# Designing a nanobody against the flagellar protein FliT

Target, FliT: MSVVKELYIATQSLYEHAKKPLPKEDDARDQFIAIIDLELEYRAALIEQIERENLTAGEKKLGDELIKLNTKLNARLEVIQAEIQANLSELKVKKQTHKKYENPYDGPTTDGVFFDKRGV

Starting nanobody, numbered sequentially along the chain: QLQLVESGGGLVQAGGSLRLSCTASGSAYLMGWFRQGPGKEREFVASIAVSDGSTYYADSVKGRFTISRDNAKNTLYLQMNSLKSEDTAVYYCAALTRDSDGSLYLHWGKGTRVTVSS

Here is the predicted structure of the unmutated complex.
């Protein structure tokens, strides 16, 4: 299978997944994000394999459709990332308030999950 | 449904090595490892694409962990070297599948525990 065709399929699959609302429940949200993270890493590996100077005419046409699809995907991922960032900022404020009133000792660190590589 | 069975976890001292295995009952196009440490959320460790063997690693494990796959046995491996106490976690095998309409599904094993003592 052509690397360009596989990249298109991977991008389409990711977009159809990312179109869904970010789940509110912690386990469902973690599943949703894990799928995005895995597919983004797969896409990055495919992108590194593409040799643009050797593309067939069919691959160039599919590349044009891929660019349009990737634009839609990136827009959706930005919305998701903003939602995650807003949730984490709210959580950090609540934890700082709790530490001030409840416990003078430094508690264990709790980290949320981001897309740790700033997207595509 | 796709089943994933991990093995190879155990107790190991800091600086030591351990090799995890995961046998899959069916096909996936992307396989990987996640881990969940005490009091932490599950985090990505490494992945491998089945078709071409491309790999990706979390920054925290680069240079210490190596993911690999035996296609004939449908078995995923994670070689963990230079282990640190922060690597203590339950390690989960994961497999990503795509159905005929393009929908993505993530499948998990039950996990295998790794404890790194100081």
């Amino acid at each position: 299978m052509s690397v360009v065709k596989e990249l298109y399929i991977a991008t389409q699959s990711l977009y159809e997944h990312a179109k869904k609302p970010l789940p509110k429940e912690d386990d469902a949200r973690d599943q949703f994000i894990a799928i995005i993270d895995l597919e983004l890493e797969y896409r990055a590996a495919l992108i590194e394999q593409i040799e643009r100077e050797n593309l067939t005419a069919g691959e160039k046409k599919l590349g044009d459709e891929l660019i349009k699809l990737n634009t839609k995907l990136n827009a959706r991922l930005e919305v998701i990332q903003a939602e995650i960032q807003a949730n984490l900022s709210e959580l950090k404020v609540k934890k700082q308030t709790h530490k001030k009133y409840e416990n003078p000792y430094d508690g264990p660190t709790t980290d949320g999950v981001f897309f740790d590589k700033r997207g595509v | 449904q796709l089943q994933l069975v991990e093995s190879g976890g155990g107790l190991v001292q800091a600086g030591g090595s351990l090799r995890l295995s995961c046998t899959a009952s069916g096909s996936a196009y992307l396989m990987g490892w996640f881990r969940q440490g005490p009091g932490k959320e599950r985090e990505f460790v490494a992945s491998i694409a089945v078709s071409d063997g491309s790999t990706y690693y979390a920054d925290s494990v680069k240079g210490r962990f190596t993911i690999s796959r035996d296609n004939a046995k449908n078995t995923l491996y994670l070689q963990m070297n230079s282990l640190k106490s922060e690597d203590t976690a339950v390690y989960y095998c994961a497999a990503l599948t795509r159905d005929s309409d393009g929908s993505l599904y993530l499948h998990w094993g039950k996990g295998t525990r790794v404890t790194v003592s100081s």

All structures and effects of sequence changes described here are inferred from computation, not measured.

## Step 1

Q: Compare the binder variant Y56L with the starting template: which is predicted to bind FliT more tightly?

A: Neither; they look equivalent. Binder Y56 rests against target E41, and leucine does the same. The ring and hydroxyl therefore seem dispensable for this contact. The template keeps Y56.

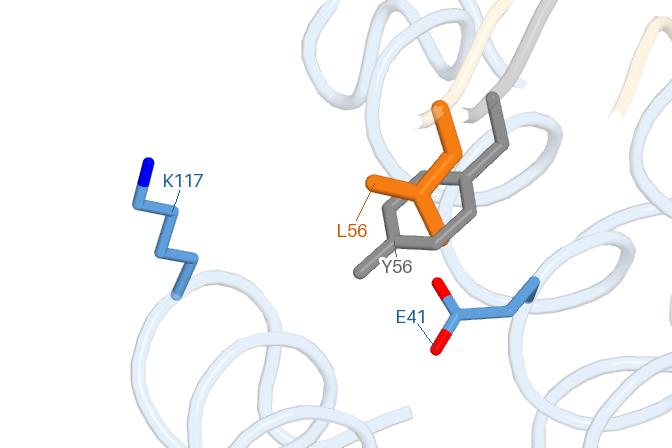
Y56L beside target E41 and K117, with the old side chain in gray, the new one in orange and target residues in blue. Each close-up shows one of several predicted models, with close polar atoms joined by dashes; the description keeps to bonds found in a majority of the models.

## Step 2

Q: Is A49L predicted to strengthen or weaken binding?

A: Neither; predicted binding stays about the same. Alanine and leucine at binder position 49 both touch target Y42. There appears to be room for a larger hydrophobic side chain, but it finds no new partner. The template keeps A49.

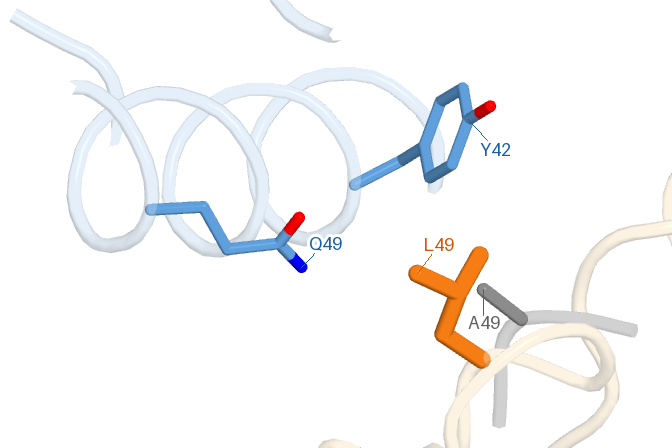
A49L with target Y42 and Q49.

## Step 3

Q: Does the prediction class Y29H as a stronger binder, a weaker binder or no different?

A: A stronger binder. Like tyrosine, binder H29 hydrogen-bonds to target E39 and lies against target Y42. Elsewhere, binder L96 gains contact with target L38. The smaller polar ring may let the neighbouring surface settle better, although its own contacts do not explain the gain. Y29H joins the template.

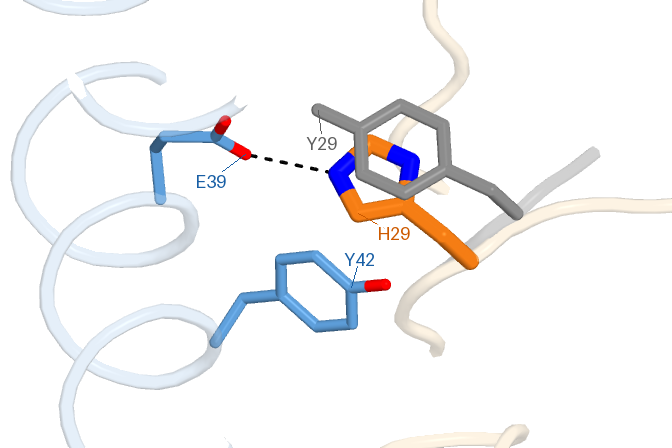
Y29H with target E39 and Y42.

## Step 4

Q: Is predicted binding worse or better with L104T?

A: Much worse. Binder L104 fits against target S13, I35 and E39. The threonine variant cannot be placed reliably on FliT, so its contacts are unknown. A short, polar side chain plausibly fails to cover the surface that leucine covers. The template keeps L104.

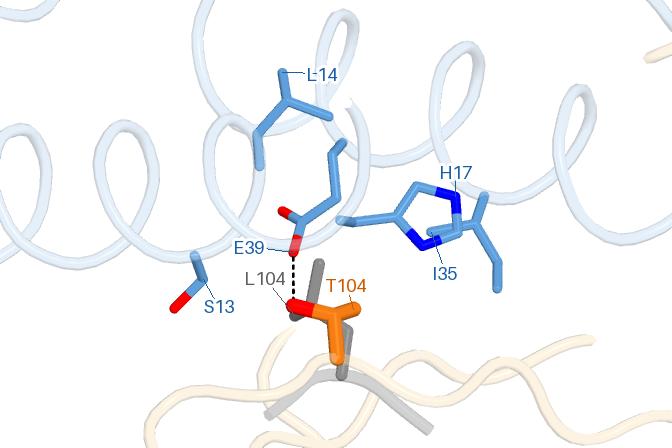
L104T with target S13, H17, I35 and E39.

## Step 5

Q: Is L104P a predicted improvement over the template?

A: No, it is a large step backward. Proline keeps target I35 and touches target H17, but gives up leucine's contacts with S13 and E39. The binder shifts, and its H29 loses the hydrogen bond to target E39. Proline's short reach and constrained backbone may both contribute. L104 stays.

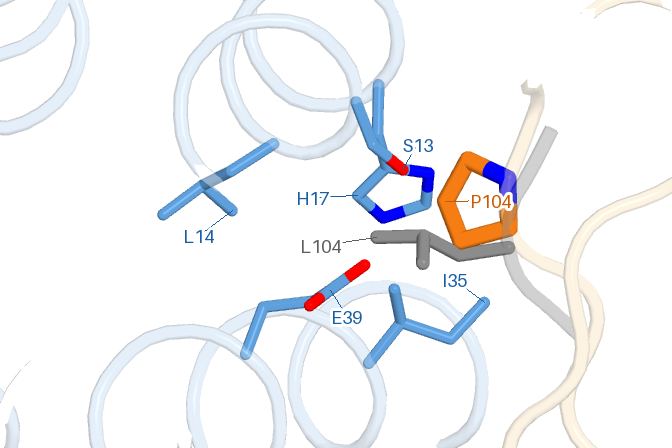
L104P with target S13, H17, I35 and E39.

## Step 6

Q: How would you characterise the predicted outcome of L104V?

A: Impaired binding. Of leucine's target partners, S13, I35 and E39, valine retains only I35. It is still hydrophobic but one carbon shorter, which suggests that this position needs reach as well as nonpolar character. The change is not carried forward.

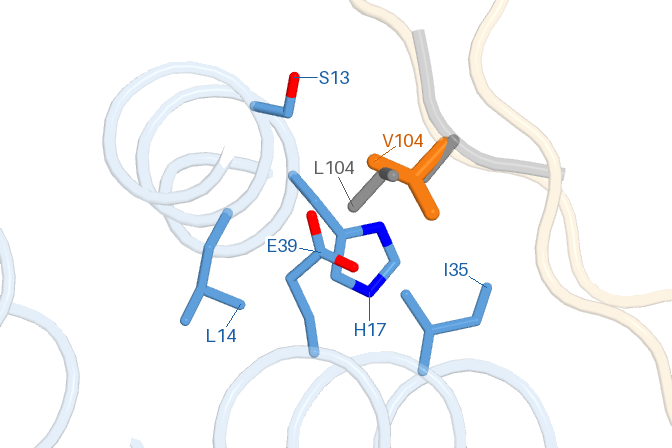
L104V with target S13, H17, I35 and E39.

## Step 7

Q: Compare the R98E variant with the template: which is expected to bind more tightly?

A: The template, by a wide margin. Binder R98 forms salt bridges with target E6 and E39, leans on I9 and hydrogen-bonds to S13. Glutamate preserves only the S13 bond and puts a negative charge near target E39, probably turning attraction into repulsion. Binder Y56 gains contact with target A45, including a hydrogen bond to its backbone, but this does not compensate. R98 stays.

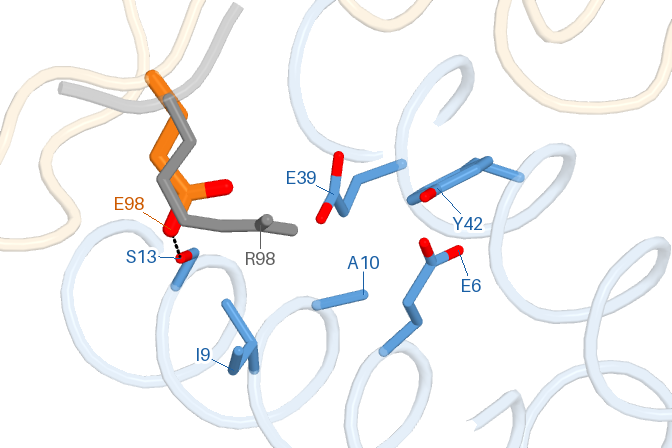
R98E with target E6, I9, S13 and E39.

## Step 8

Q: Is L96N predicted to strengthen or weaken binding?

A: It is predicted to weaken it greatly. Binder L96 nestles against target I35, L38 and E39. Asparagine still touches L38 and makes hydrogen bonds to E39 and the backbone of I35, yet the binder moves and its L106 loses target L38. The new bonds probably cannot repay the cost of burying an amide on a largely nonpolar patch. The template keeps L96.

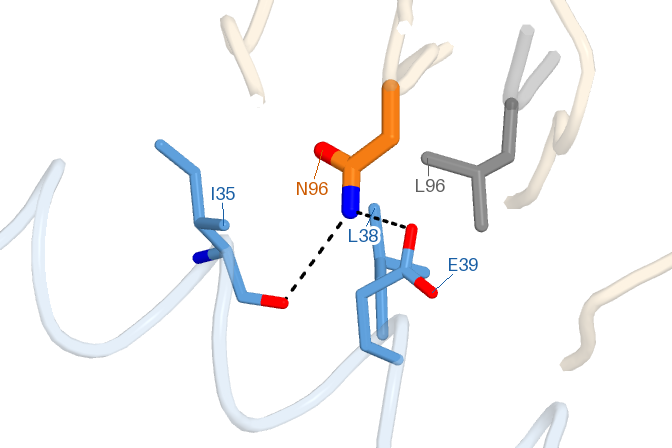
L96N with target I35, L38 and E39.

## Step 9

Q: Where does the prediction put L96I: stronger binder, weaker binder or no different?

A: Weaker binder. Isoleucine holds on to target I35 and L38 but not E39, which binder L30 now touches. Binder R98 loses its salt bridge to target E39, and binder L106 loses target A34 and L38. Merely moving the side chain's branch point seems enough to unsettle its neighbours. L96 stays.

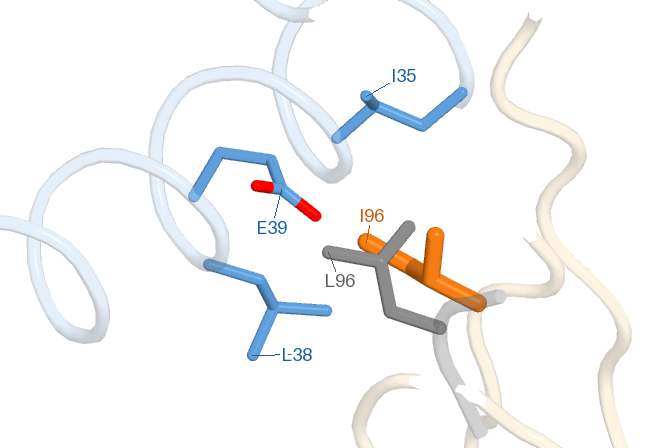
L96I with target I35, L38 and E39.

## Step 10

Q: Is modelled binding worse or better with L96K?

A: Far worse. Leucine contacts target I35, L38 and E39, whereas the lysine variant yields no trustworthy arrangement of the complex. Target E39 might look like a partner for a positive charge, but burying that charge beside I35 and L38 is probably too costly. The template is unchanged.

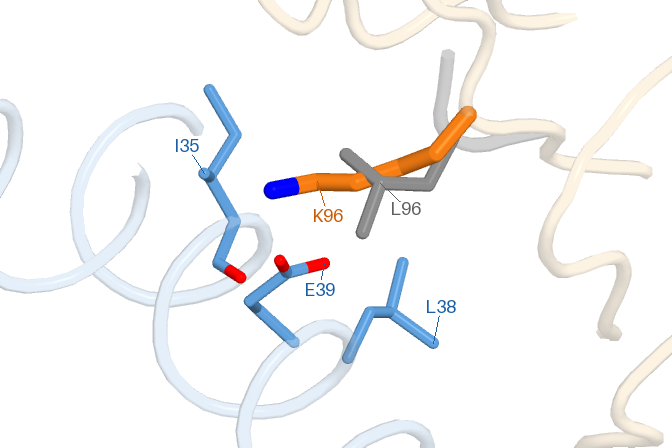
L96K laid onto the template's pose, with target I35, L38 and E39.

## Step 11

Q: Is Y56N expected to improve on the template's binding?

A: No, it is on par. Asparagine keeps tyrosine's contact with target E41 and adds hydrogen bonds to target E41 and K117. These may simply replace bonds to water, for little net gain. As in step 1, the position looks tolerant, and Y56 stays.

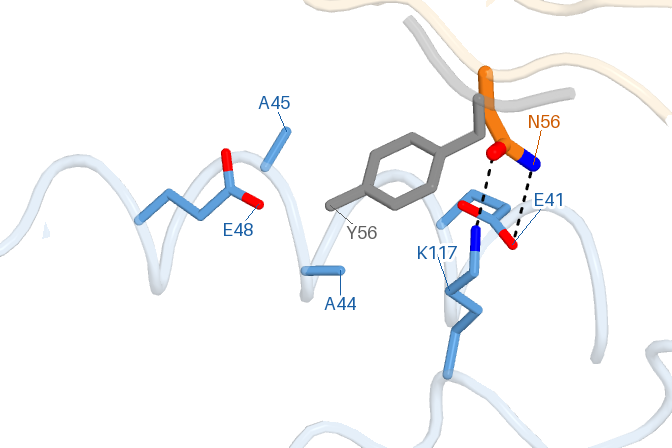
Y56N with target E41, A45 and K117.

## Step 12

Q: How would you describe the computed outcome of L106K?

A: Severely impaired binding. Binder L106 lies across target Q31, A34, I35 and L38, and its backbone hydrogen-bonds to Q31. With lysine, the binder's placement is too uncertain to assign contacts. This mostly hydrophobic stretch of helix likely offers a charge little in return for shedding water. The template keeps L106.

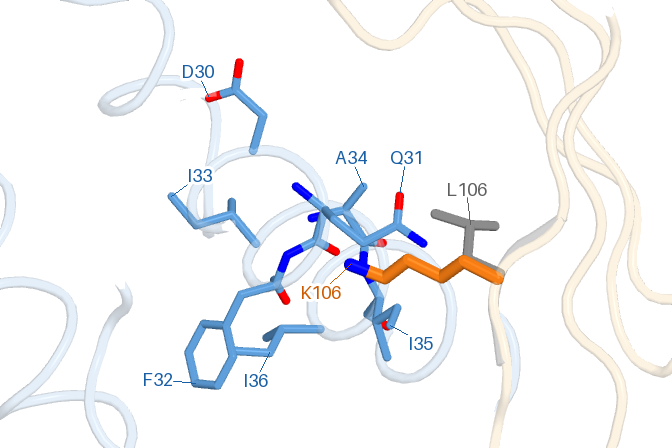
L106K laid onto the template's pose, with target Q31, A34 and I35.

## Step 13

Q: Between the L104F variant and the template, which is predicted to hold FliT more tightly?

A: The template. Phenylalanine keeps leucine's contacts with target S13, I35 and E39 and adds H17, but the binder is displaced. Binder R98 loses target I9, binder L106 loses target L38, and the backbone of binder G102 no longer hydrogen-bonds to target S13. The ring seems too bulky to fit without disturbing its surroundings. L104 stays.

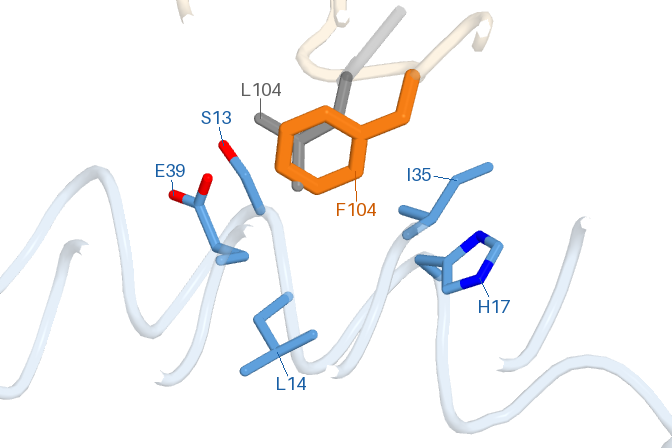
L104F with target S13, H17, I35 and E39.

## Step 14

Q: Is S51P predicted to strengthen or weaken binding?

A: It is predicted to strengthen it greatly. Binder S51 only grazes target Y42, and proline makes no consistent contact with FliT. Binder L30 gains contact with target E41, but that hardly explains so large an effect. Proline may hold its loop in a shape suited to the target. S51P joins Y29H in the template.

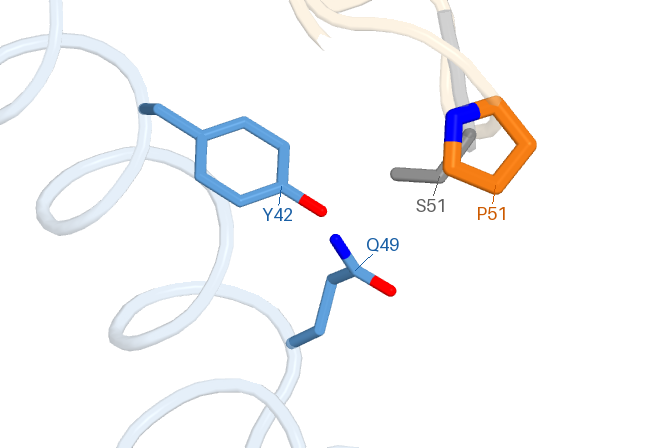
S51P with target Y42 and Q49.

## Step 15

Q: On this template, is H29Y computed to be a stronger binder, a weaker binder or no different?

A: A much weaker binder. Tyrosine keeps histidine's hydrogen bond to target E39 and its contact with Y42, and also presses against E39. Elsewhere, binder L30, D52 and R98 lose their packing against target E41, Q49 and A10, respectively. The larger ring may keep the binder from seating fully, in agreement with step 3. H29 stays.

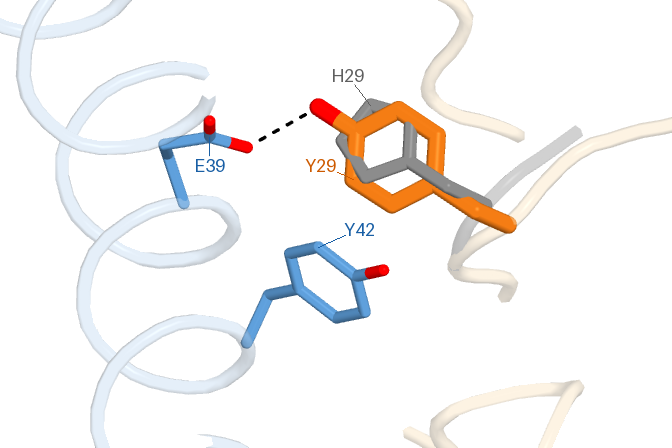
H29Y with target E39 and Y42.

## Step 16

Q: Is binding expected to be worse or better with L96F?

A: Much worse. Phenylalanine touches target I35, L38 and E39, just as leucine does, but the binder changes position. Its L30 loses target E41 and its R98 loses target A10. The ring probably takes more room than the site allows. The template keeps L96.

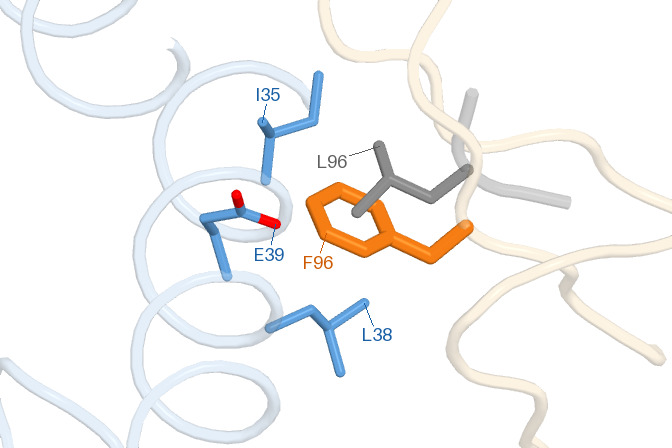
L96F with target I35, L38 and E39.

## What FliT wants from a binder

The best design is Y29H+S51P. It is predicted to bind far better than the starting nanobody, and its interface is modelled with confidence.

Final sequence: QLQLVESGGGLVQAGGSLRLSCTASGSAHLMGWFRQGPGKEREFVASIAVPDGSTYYADSVKGRFTISRDNAKNTLYLQMNSLKSEDTAVYYCAALTRDSDGSLYLHWGKGTRVTVSS

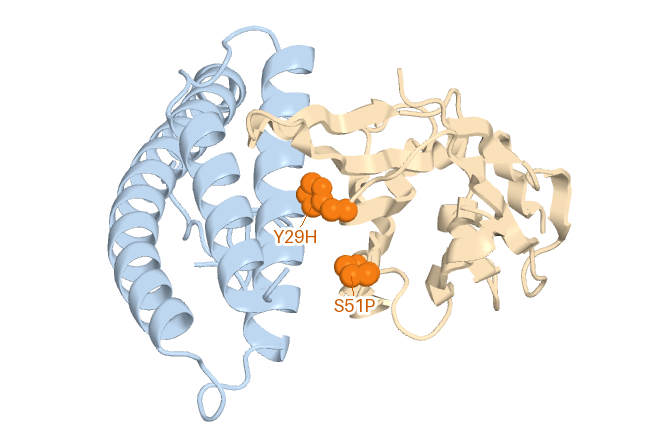
The whole final complex, with FliT in pale blue, the binder in pale orange and the side chains from Y29H+S51P as orange spheres.

The predictions favor a closely fitted hydrophobic centre, with binder L96, L104 and L106 covering the helical surface around target I35 and L38. At positions 96 and 104, leucine beats every alternative tried, including other hydrophobic residues, so shape appears to matter alongside chemistry. They also favor arginine over glutamate at binder position 98, where a positive charge pairs with target E6 and E39.

The predicted gains come from histidine at binder position 29, a compact hydrogen-bonding ring beside target E39 and Y42, and from proline at 51, which probably acts through loop shape. Binder positions 49 and 56 accept the replacements tried without benefit.

The predictions argue against polar, beta-branched or aromatic replacements at binder positions 96 and 104, proline at 104, lysine at 96 or 106, and a negative charge at 98. Across this site, they favor side chains that leave their neighbours' contacts intact over those that add contacts while displacing the binder.